Engineer: The target is the quinol monooxygenase YgiN: MHRRTFLTTLAAGLAAMPLAPALAAGGDASMHGLIGKLRAQPGQRGALAAILLESTTSMPGCLAYVVAEDTEDADALWITEVWDNAQSHQASLQLPAVRDAIARARPLIAGFDSHWITRPLGGVGLAD

The starting minibinder is: MSKEDRELLKFKKRNGKEVDAYMEQFLGTEEDFEEMMKKDPKEAFEFLREMKKLIEKRRRRRQ

Computed backbone of the complex, before any changes:
Amino acid sequence: MHRRTFLTTLAAGLAAMPLAPALAAGGDASMHGLIGKLRAQPGQRGALAAILLESTTSMPGCLAYVVAEDTEDADALWITEVWDNAQSHQASLQLPAVRDAIARARPLIAGFDSHWITRPLGGVGLAD
Amino acid sequence: MSKEDRELLKFKKRNGKEVDAYMEQFLGTEEDFEEMMKKDPKEAFEFLREMKKLIEKRRRRRQ
């Protein structure tokens, strides 16, 4: 009977859980979204995607990081990011693993096709 | 440095905030870009050209 987890038997302790300590930092407390489209150098889309996916393993404040292949342009990748705020995204750029991934990715990038900044309002998978 | 390269630098200076926003998703920080410029100026100018194309395309869509 492991298919469905019923942990409701722990109701007493968990039901008294304090308010979520989601203390909004100063500045913009809204979620911060980025949607971009890259072109890889010919034949390098898979390698580029692997590097970008490697960087998503430990980024505080990142709520979603999705790397997708364009279905019409075999060289193109779409990157969709959602962050709990803009400051978390900015801080991620200083992470050694992220800086390393960007440096490794740069020679595989042929160009940029699209870039948008958004304010995500929510969505399945974002709130856990 | 070519005439186009000088114009790309002028574009970056005039449009710094918008260029920085694009860099931060794909190329890293201003510091990372300065390192790229020192190491491989031709690559750095190619990326500036690509960012300029995006910024101009976005402006046409707004207008």
């Amino acid at each position: 009977m492991h298919r469905r987890t019923f942990l409701t038997t722990l109701a007493a302790g968990l039901a008294a859980m304090p308010l979520a300590p989601a203390l909004a930092a100063g500045g913009d407390a809204s979620m911060h979204g980025l949607i971009g489209k890259l072109r890889a150098q010919p034949g390098q889309r898979g390698a580029l995607a692997a590097i970008l996916l490697e960087s998503t393993t430990s980024m505080p404040g990142c709520l979603a990081y999705v790397v997708a292949e364009d279905t019409e342009d075999a060289d193109a990748l779409w990157i969709t990011e959602v962050w709990d705020n803009a400051q978390s995204h900015q801080a991620s750029l200083q992470l050694p693993a992220v800086r390393d991934a960007i440096a490794r990715a740069r020679p595989l990038i042929a160009g940029f096709d699209s870039h948008w900044i958004t304010r995500p309002l929510g969505g399945v998978g974002l709130a856990d | 440095m070519s005439k186009e390269d000088r114009e790309l630098l002028k574009f970056k200076k005039r449009n710094g905030k918008e260029v920085d926003a694009y860099m931060e998703q794909f190329l890293g920080t201003e510091e990372d870009f300065e390192e790229m410029m020192k190491k491989d100026p031709k690559e750095a100018f190619e990326f500036l050209r690509e960012m300029k194309k995006l910024i101009e395309k976005r402006r046409r869509r707004r207008q």

Analyst: All structures and binding effects here are computed predictions that await experimental testing.

Engineer: Would you keep the binder edit Gly28Met or drop it?

Analyst: Drop it; predicted binding suffers. The edit adds a long side chain to a binder loop. Neither version has a reliable pose on the target, so contacts can't explain the result.

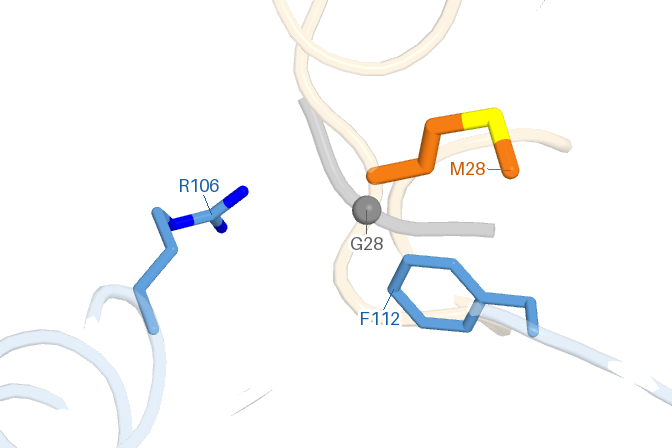
Gly28Met near target Arg106 and Phe112, with the old binder overlaid on the new pose, the old residue gray, the new one orange and target residues blue. Here and below, any dashes link polar atoms that lie close in one sampled model; the discussion ignores those that don't recur across predictions.

Engineer: Suppose someone swaps in Gln25Met. Is that an upgrade?

Analyst: No, a predicted downgrade. Methionine removes a hydrogen-bonding amide from the binder's first helix, but both poses are too uncertain to identify a lost partner.

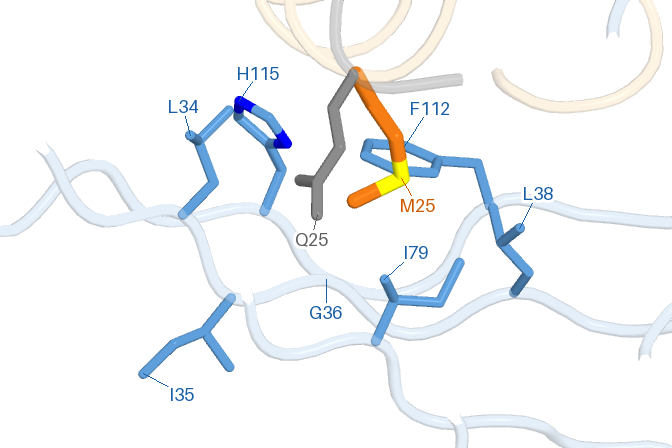
Gln25Met among target residues including Leu34, Ile79, Phe112 and His115.

Engineer: Does binding get worse or better with Leu54Tyr?

Analyst: Worse, the predictions say. The third helix gains a bulky aromatic ring, and the binder still has no dependable placement.

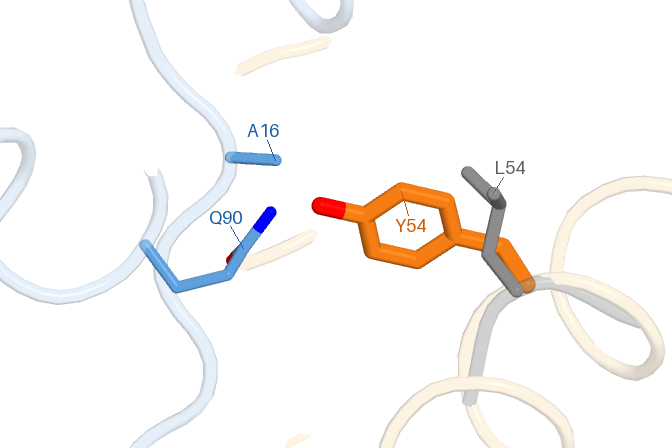
Leu54Tyr in overlaid binders, with target Ala16 and Gln90.

Engineer: Does Leu27Glu + Leu54Arg strengthen the binder's hold?

Analyst: No, modelled binding gets weaker. Leucines in the first and third helices become charged. Losing hydrophobic surface may matter, but there are no trustworthy contacts to check.

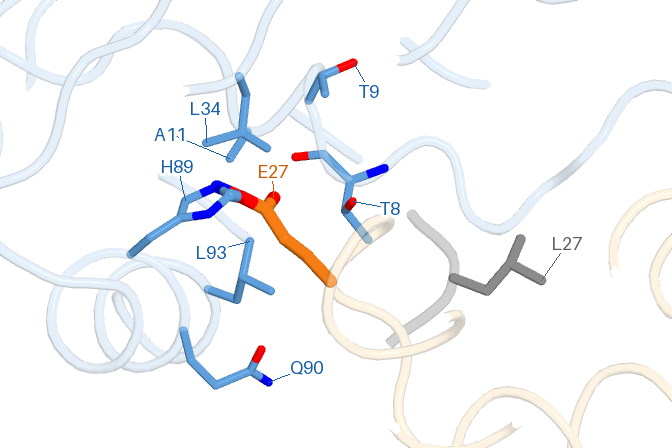
Leu27Glu in overlaid binders, with target residues including Leu34, His89, Gln90 and Leu93.

Engineer: Does Lys57Gly weaken or strengthen the grip?

Analyst: It is predicted to weaken it. Glycine's flexibility could loosen the third helix, though that is an inference from general chemistry, since neither pose is reliable.

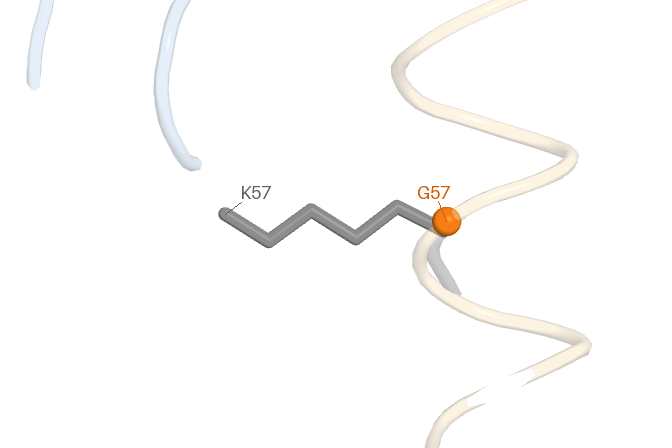
Lys57Gly in overlaid binders, with no target residue close enough to draw.

Engineer: Before I put Glu24Pro on the order sheet, does it hurt binding?

Analyst: Yes, computed binding suffers. Proline lacks the backbone hydrogen that helices rely on and may distort the first helix. Placement is uncertain before and after.

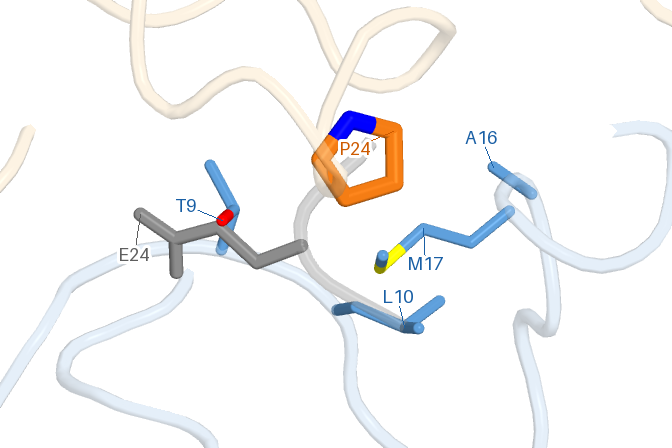
Glu24Pro in overlaid binders, with target Thr9, Leu10, Ala16 and Met17.

Engineer: Would you keep or drop the Tyr22Gln + Leu27Glu mutant?

Analyst: Drop it; binding is expected to suffer, so the start remains the running best. Both edits make the first helix more polar, but neither design has a credible interface to explain the loss.

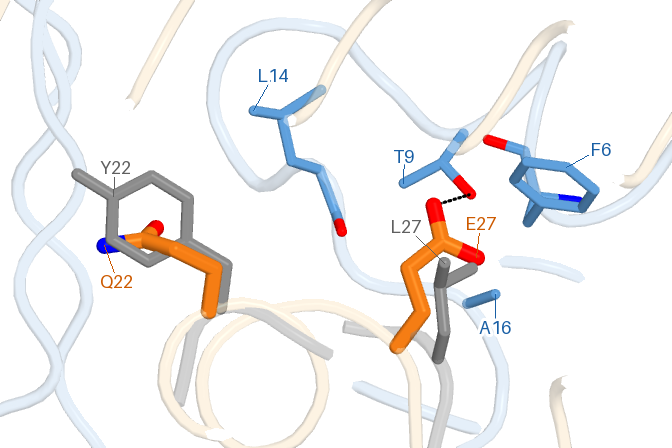
Tyr22Gln + Leu27Glu in overlaid binders, with target Phe6, Thr9, Leu14 and Ala16.

Engineer: Would swapping in Phe47Leu be an upgrade?

Analyst: Yes, a predicted upgrade, and it becomes the running best. The binder now has a well-defined pose, with Leu47 in its third helix resting against target Ile109 and Phe112. Leucine is still hydrophobic but smaller, so it may fit this nonpolar patch where a rigid ring does not.

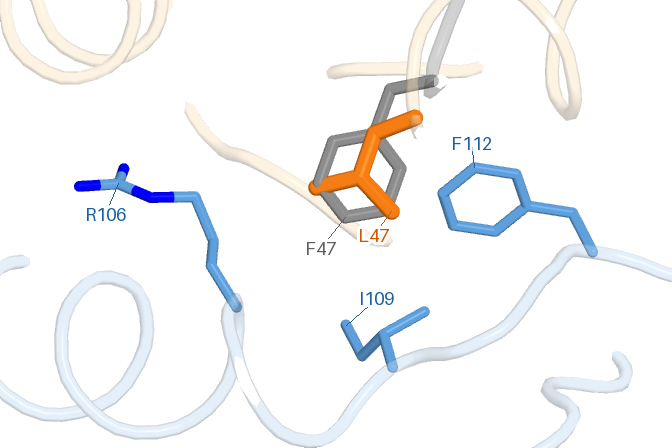
Phe47Leu beside target Arg106, Ile109 and Phe112.

Engineer: On that background, is binding worse or better with Glu24Ser + Leu27Tyr?

Analyst: Far worse in the predictions. In the running best, binder Glu24 hydrogen-bonds to target Gln90 and lies against Leu93, while binder Leu27 meets target Arg106 and Phe112. The mutant has no clear pose. Serine may be too short or tyrosine too bulky, but their effects can't be separated.

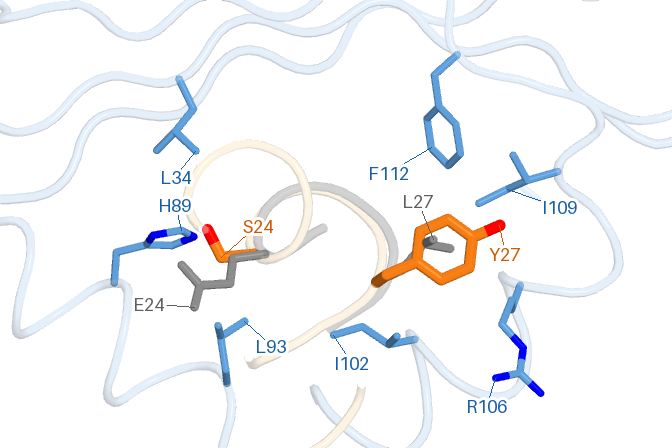
Glu24Ser + Leu27Tyr with target residues including His89, Leu93, Arg106 and Phe112.

Engineer: Does Arg58Gln strengthen the hold on the target?

Analyst: Yes, modelled binding strengthens greatly, and the edit joins Phe47Leu in the running best. At this third-helix position, both residues hydrogen-bond to the backbone of target His115, but glutamine also nestles against Trp116. A shorter, neutral side chain may sit more comfortably along that target strand.

Other contacts shift too. Binder Glu24 gains a backbone hydrogen bond to target His89, binder Phe26 trades target His115 for Lys37 and Ile79, and binder Leu27 leaves target Arg106. The benefit may therefore involve the whole interface settling differently.

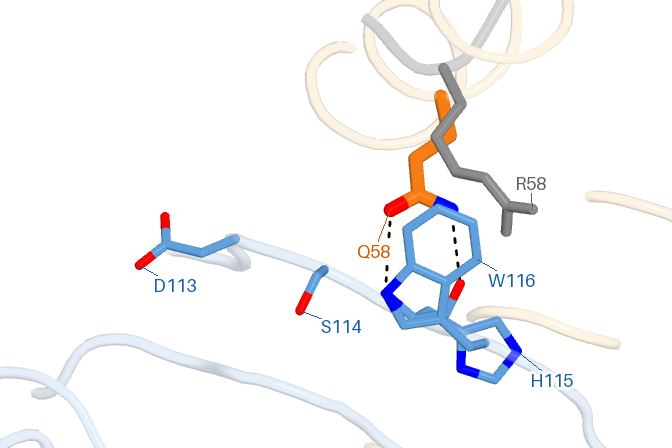
Arg58Gln beside target Asp113, Ser114, His115 and Trp116.

Engineer: Does Leu27Val weaken or strengthen the grip?

Analyst: It sharply weakens the predicted grip. Leu27, in the binder's first helix, presses against target Phe112, and with valine the pose becomes unreliable. Valine is shorter and branches next to the backbone, so it may reach the ring poorly.

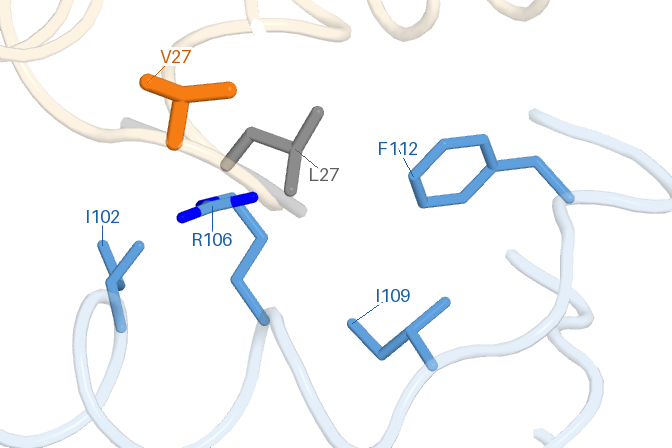
Leu27Val with target Ile102, Arg106, Ile109 and Phe112.

Engineer: Before I order Leu27Ile, does it hurt binding?

Analyst: Yes, computed binding suffers badly. The defined pose, with its contact to target Phe112, is again lost. Isoleucine matches leucine in size but branches like valine, which suggests that shape, or leucine's greater preference for helices, matters beyond hydrophobicity.

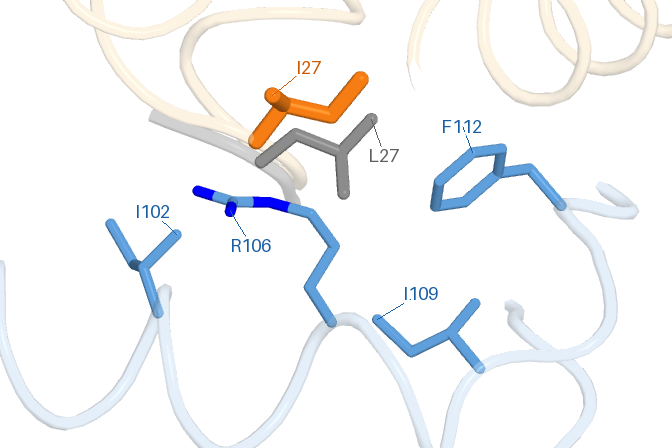
Leu27Ile with target Ile102, Arg106, Ile109 and Phe112.

Engineer: Would you keep Ala21Leu + Glu43Arg or drop it?

Analyst: Drop it; predicted binding falls steeply. Binder Ala21, in the first helix, only grazes target His115, and binder Glu43, in the third, only brushes target Arg106 and Pro107. Such light contacts don't explain why the mutant can't be placed reliably. Crowding by leucine and repulsion from target Arg106 are both possible.

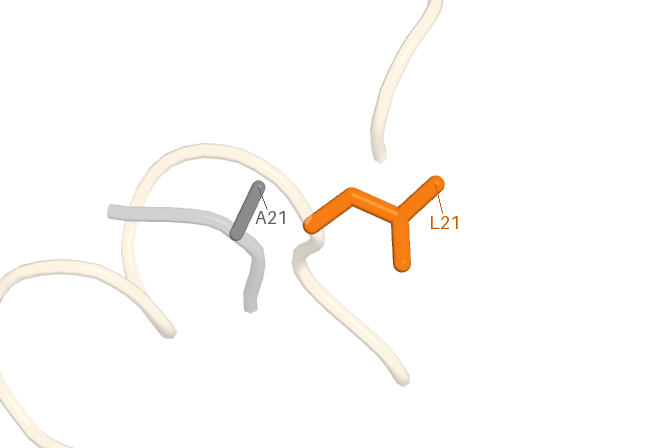
Ala21Leu overlaid on the earlier pose, with no target residue close enough to draw.

Engineer: Suppose someone swaps in Gln58Glu. Is that an upgrade?

Analyst: No, a modelled downgrade. Binder residue 58 loses its hydrogen bond to the target His115 backbone and now just skims Trp116. Binder Gln25 also loses its bond to the target Ile79 backbone. Glutamine and arginine side chains can both donate a hydrogen bond to a backbone carbonyl, while glutamate's cannot, which plausibly explains the loss.

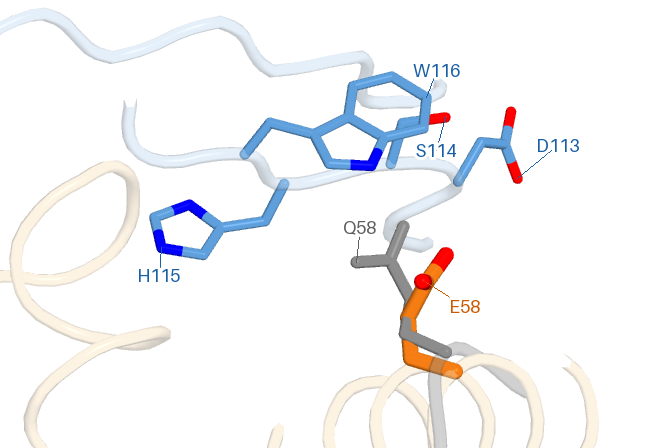
Gln58Glu beside target Asp113, Ser114, His115 and Trp116.

Engineer: Does binding get worse or better with Glu31Lys + Leu54Arg?

Analyst: Much worse, by prediction. Glu31, in the binder's second helix, forms a salt bridge with target Arg99, and binder Leu54 lies across target Phe112, Asp113 and Ser114. The mutant has no dependable pose. Lysine would face a like charge, and arginine would put charge into a packed site, so either could be responsible.

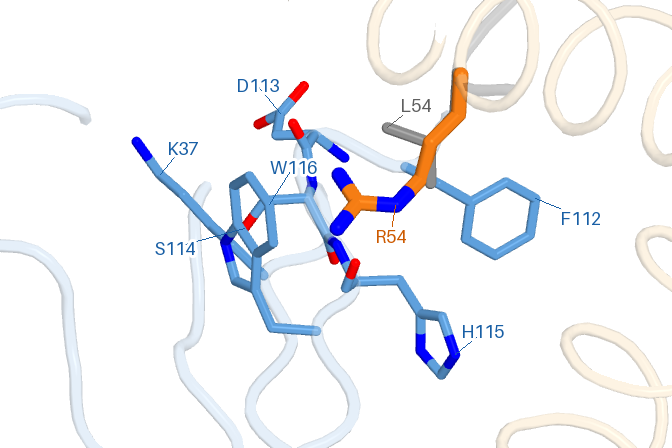
Leu54Arg overlaid on the earlier pose, with target Lys37 and Phe112 through Trp116.

Engineer: Does Glu24Met + Gln58Arg strengthen the hold?

Analyst: No, expected binding gets far weaker, and the pose turns uncertain. Methionine can't reproduce binder Glu24's side-chain hydrogen bond to target Gln90. Arginine at binder position 58 has already ranked well below glutamine, lacking its packing against target Trp116, so methionine's share of the loss is unknown.

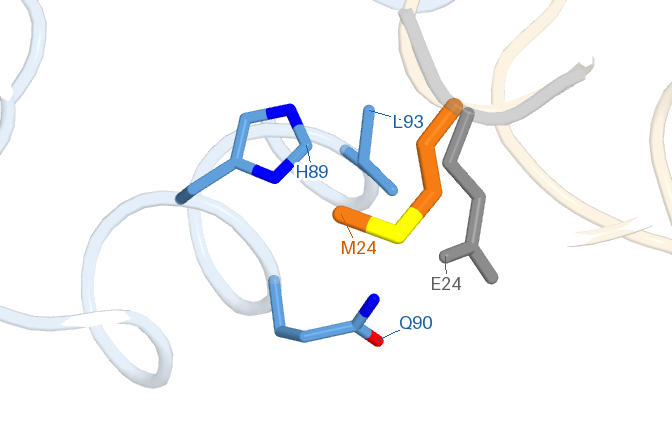
Glu24Met overlaid on the earlier pose, with target His89, Gln90 and Leu93.

Engineer: Does Tyr22Val + Glu46Arg weaken or strengthen the grip?

Analyst: It strengthens the predicted grip, and both edits enter the running best. In the binder's third helix, Glu46 has no lasting target contact, whereas Arg46 hydrogen-bonds to the backbones of target Ile109 and Ala110. In the first helix, Val22 rests against target His115 as tyrosine does. Binder Ala21 gains a backbone hydrogen bond to that histidine, while binder Phe26 leaves target Lys37.

Arginine's reach and donor groups may help, as may a closer approach around the smaller valine, but neither edit can be credited alone.

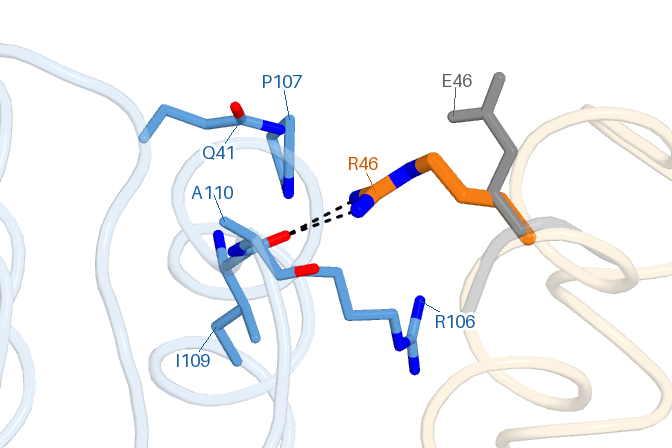
Glu46Arg with target Gln41, Arg106, Pro107, Ile109 and Ala110.

Engineer: Before Val22Gln goes on the order sheet, does it hurt binding?

Analyst: Yes, modelled binding suffers heavily, so valine stays. Its packing against target His115 gives way to glancing contacts with His115 and Phe112. Binder Glu31 loses its salt bridge to target Arg99, although binder Arg46 gains a hydrogen bond to the target Arg106 backbone. Valine and tyrosine both offer a nonpolar surface that glutamine probably can't match.

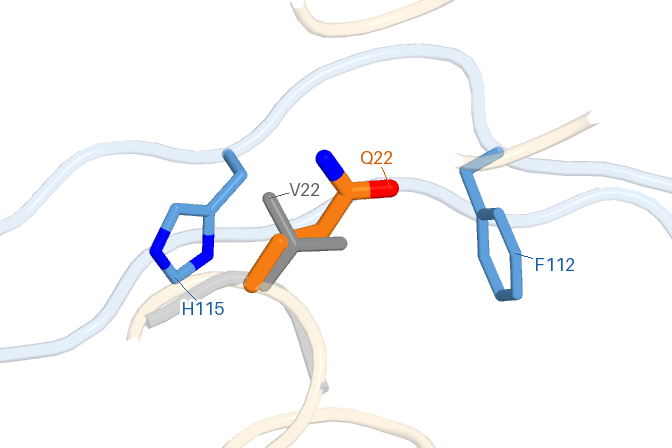
Val22Gln beside target Phe112 and His115.

Engineer: Which design ranks best overall?

Analyst: The one carrying Tyr22Val + Glu46Arg + Phe47Leu + Arg58Gln, which has a confidently modelled interface and far better predicted binding than the start. Its sequence is: MSKEDRELLKFKKRNGKEVDAVMEQFLGTEEDFEEMMKKDPKEAFRLLREMKKLIEKQRRRRQ

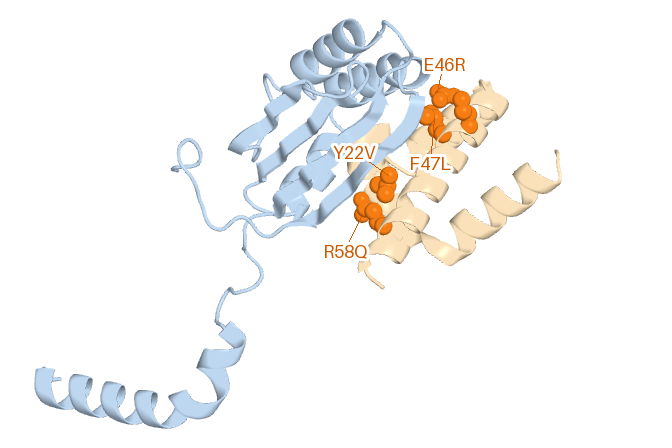
The whole final complex, with the target pale blue, the binder pale orange and side chains that differ from the start as orange spheres.

Engineer: What does this target want from a binder?

Analyst: The predictions favor a hydrophobic cluster around target Phe112, supplied by binder Phe26, Leu27, Leu47, Met51 and Leu54. Shape counts: leucine outranks phenylalanine at 47, and both valine and isoleucine at 27. Binder position 22 appears to need a nonpolar surface against target His115.

Around that cluster, they favor side chains that donate hydrogen bonds to the target's backbone. Binder Gln25 reaches target Ile79, binder Arg46 reaches target Ile109 and Ala110, and binder Lys57 reaches target Asp113. Binder Gln58 bonds to target His115 while also lying against Trp116. Along the target's helices, binder Glu24 engages target His89, Gln90 and Leu93, and the binder's acidic Glu31, Asp32 and Glu35 pair with target Arg99.

In the binder, the predictions argue against branching next to the backbone at 27, glutamine at 22, and glutamate or arginine at 58. Positive charge at 31 or 54 and bulk at 21 also look risky, though that evidence comes only from paired edits.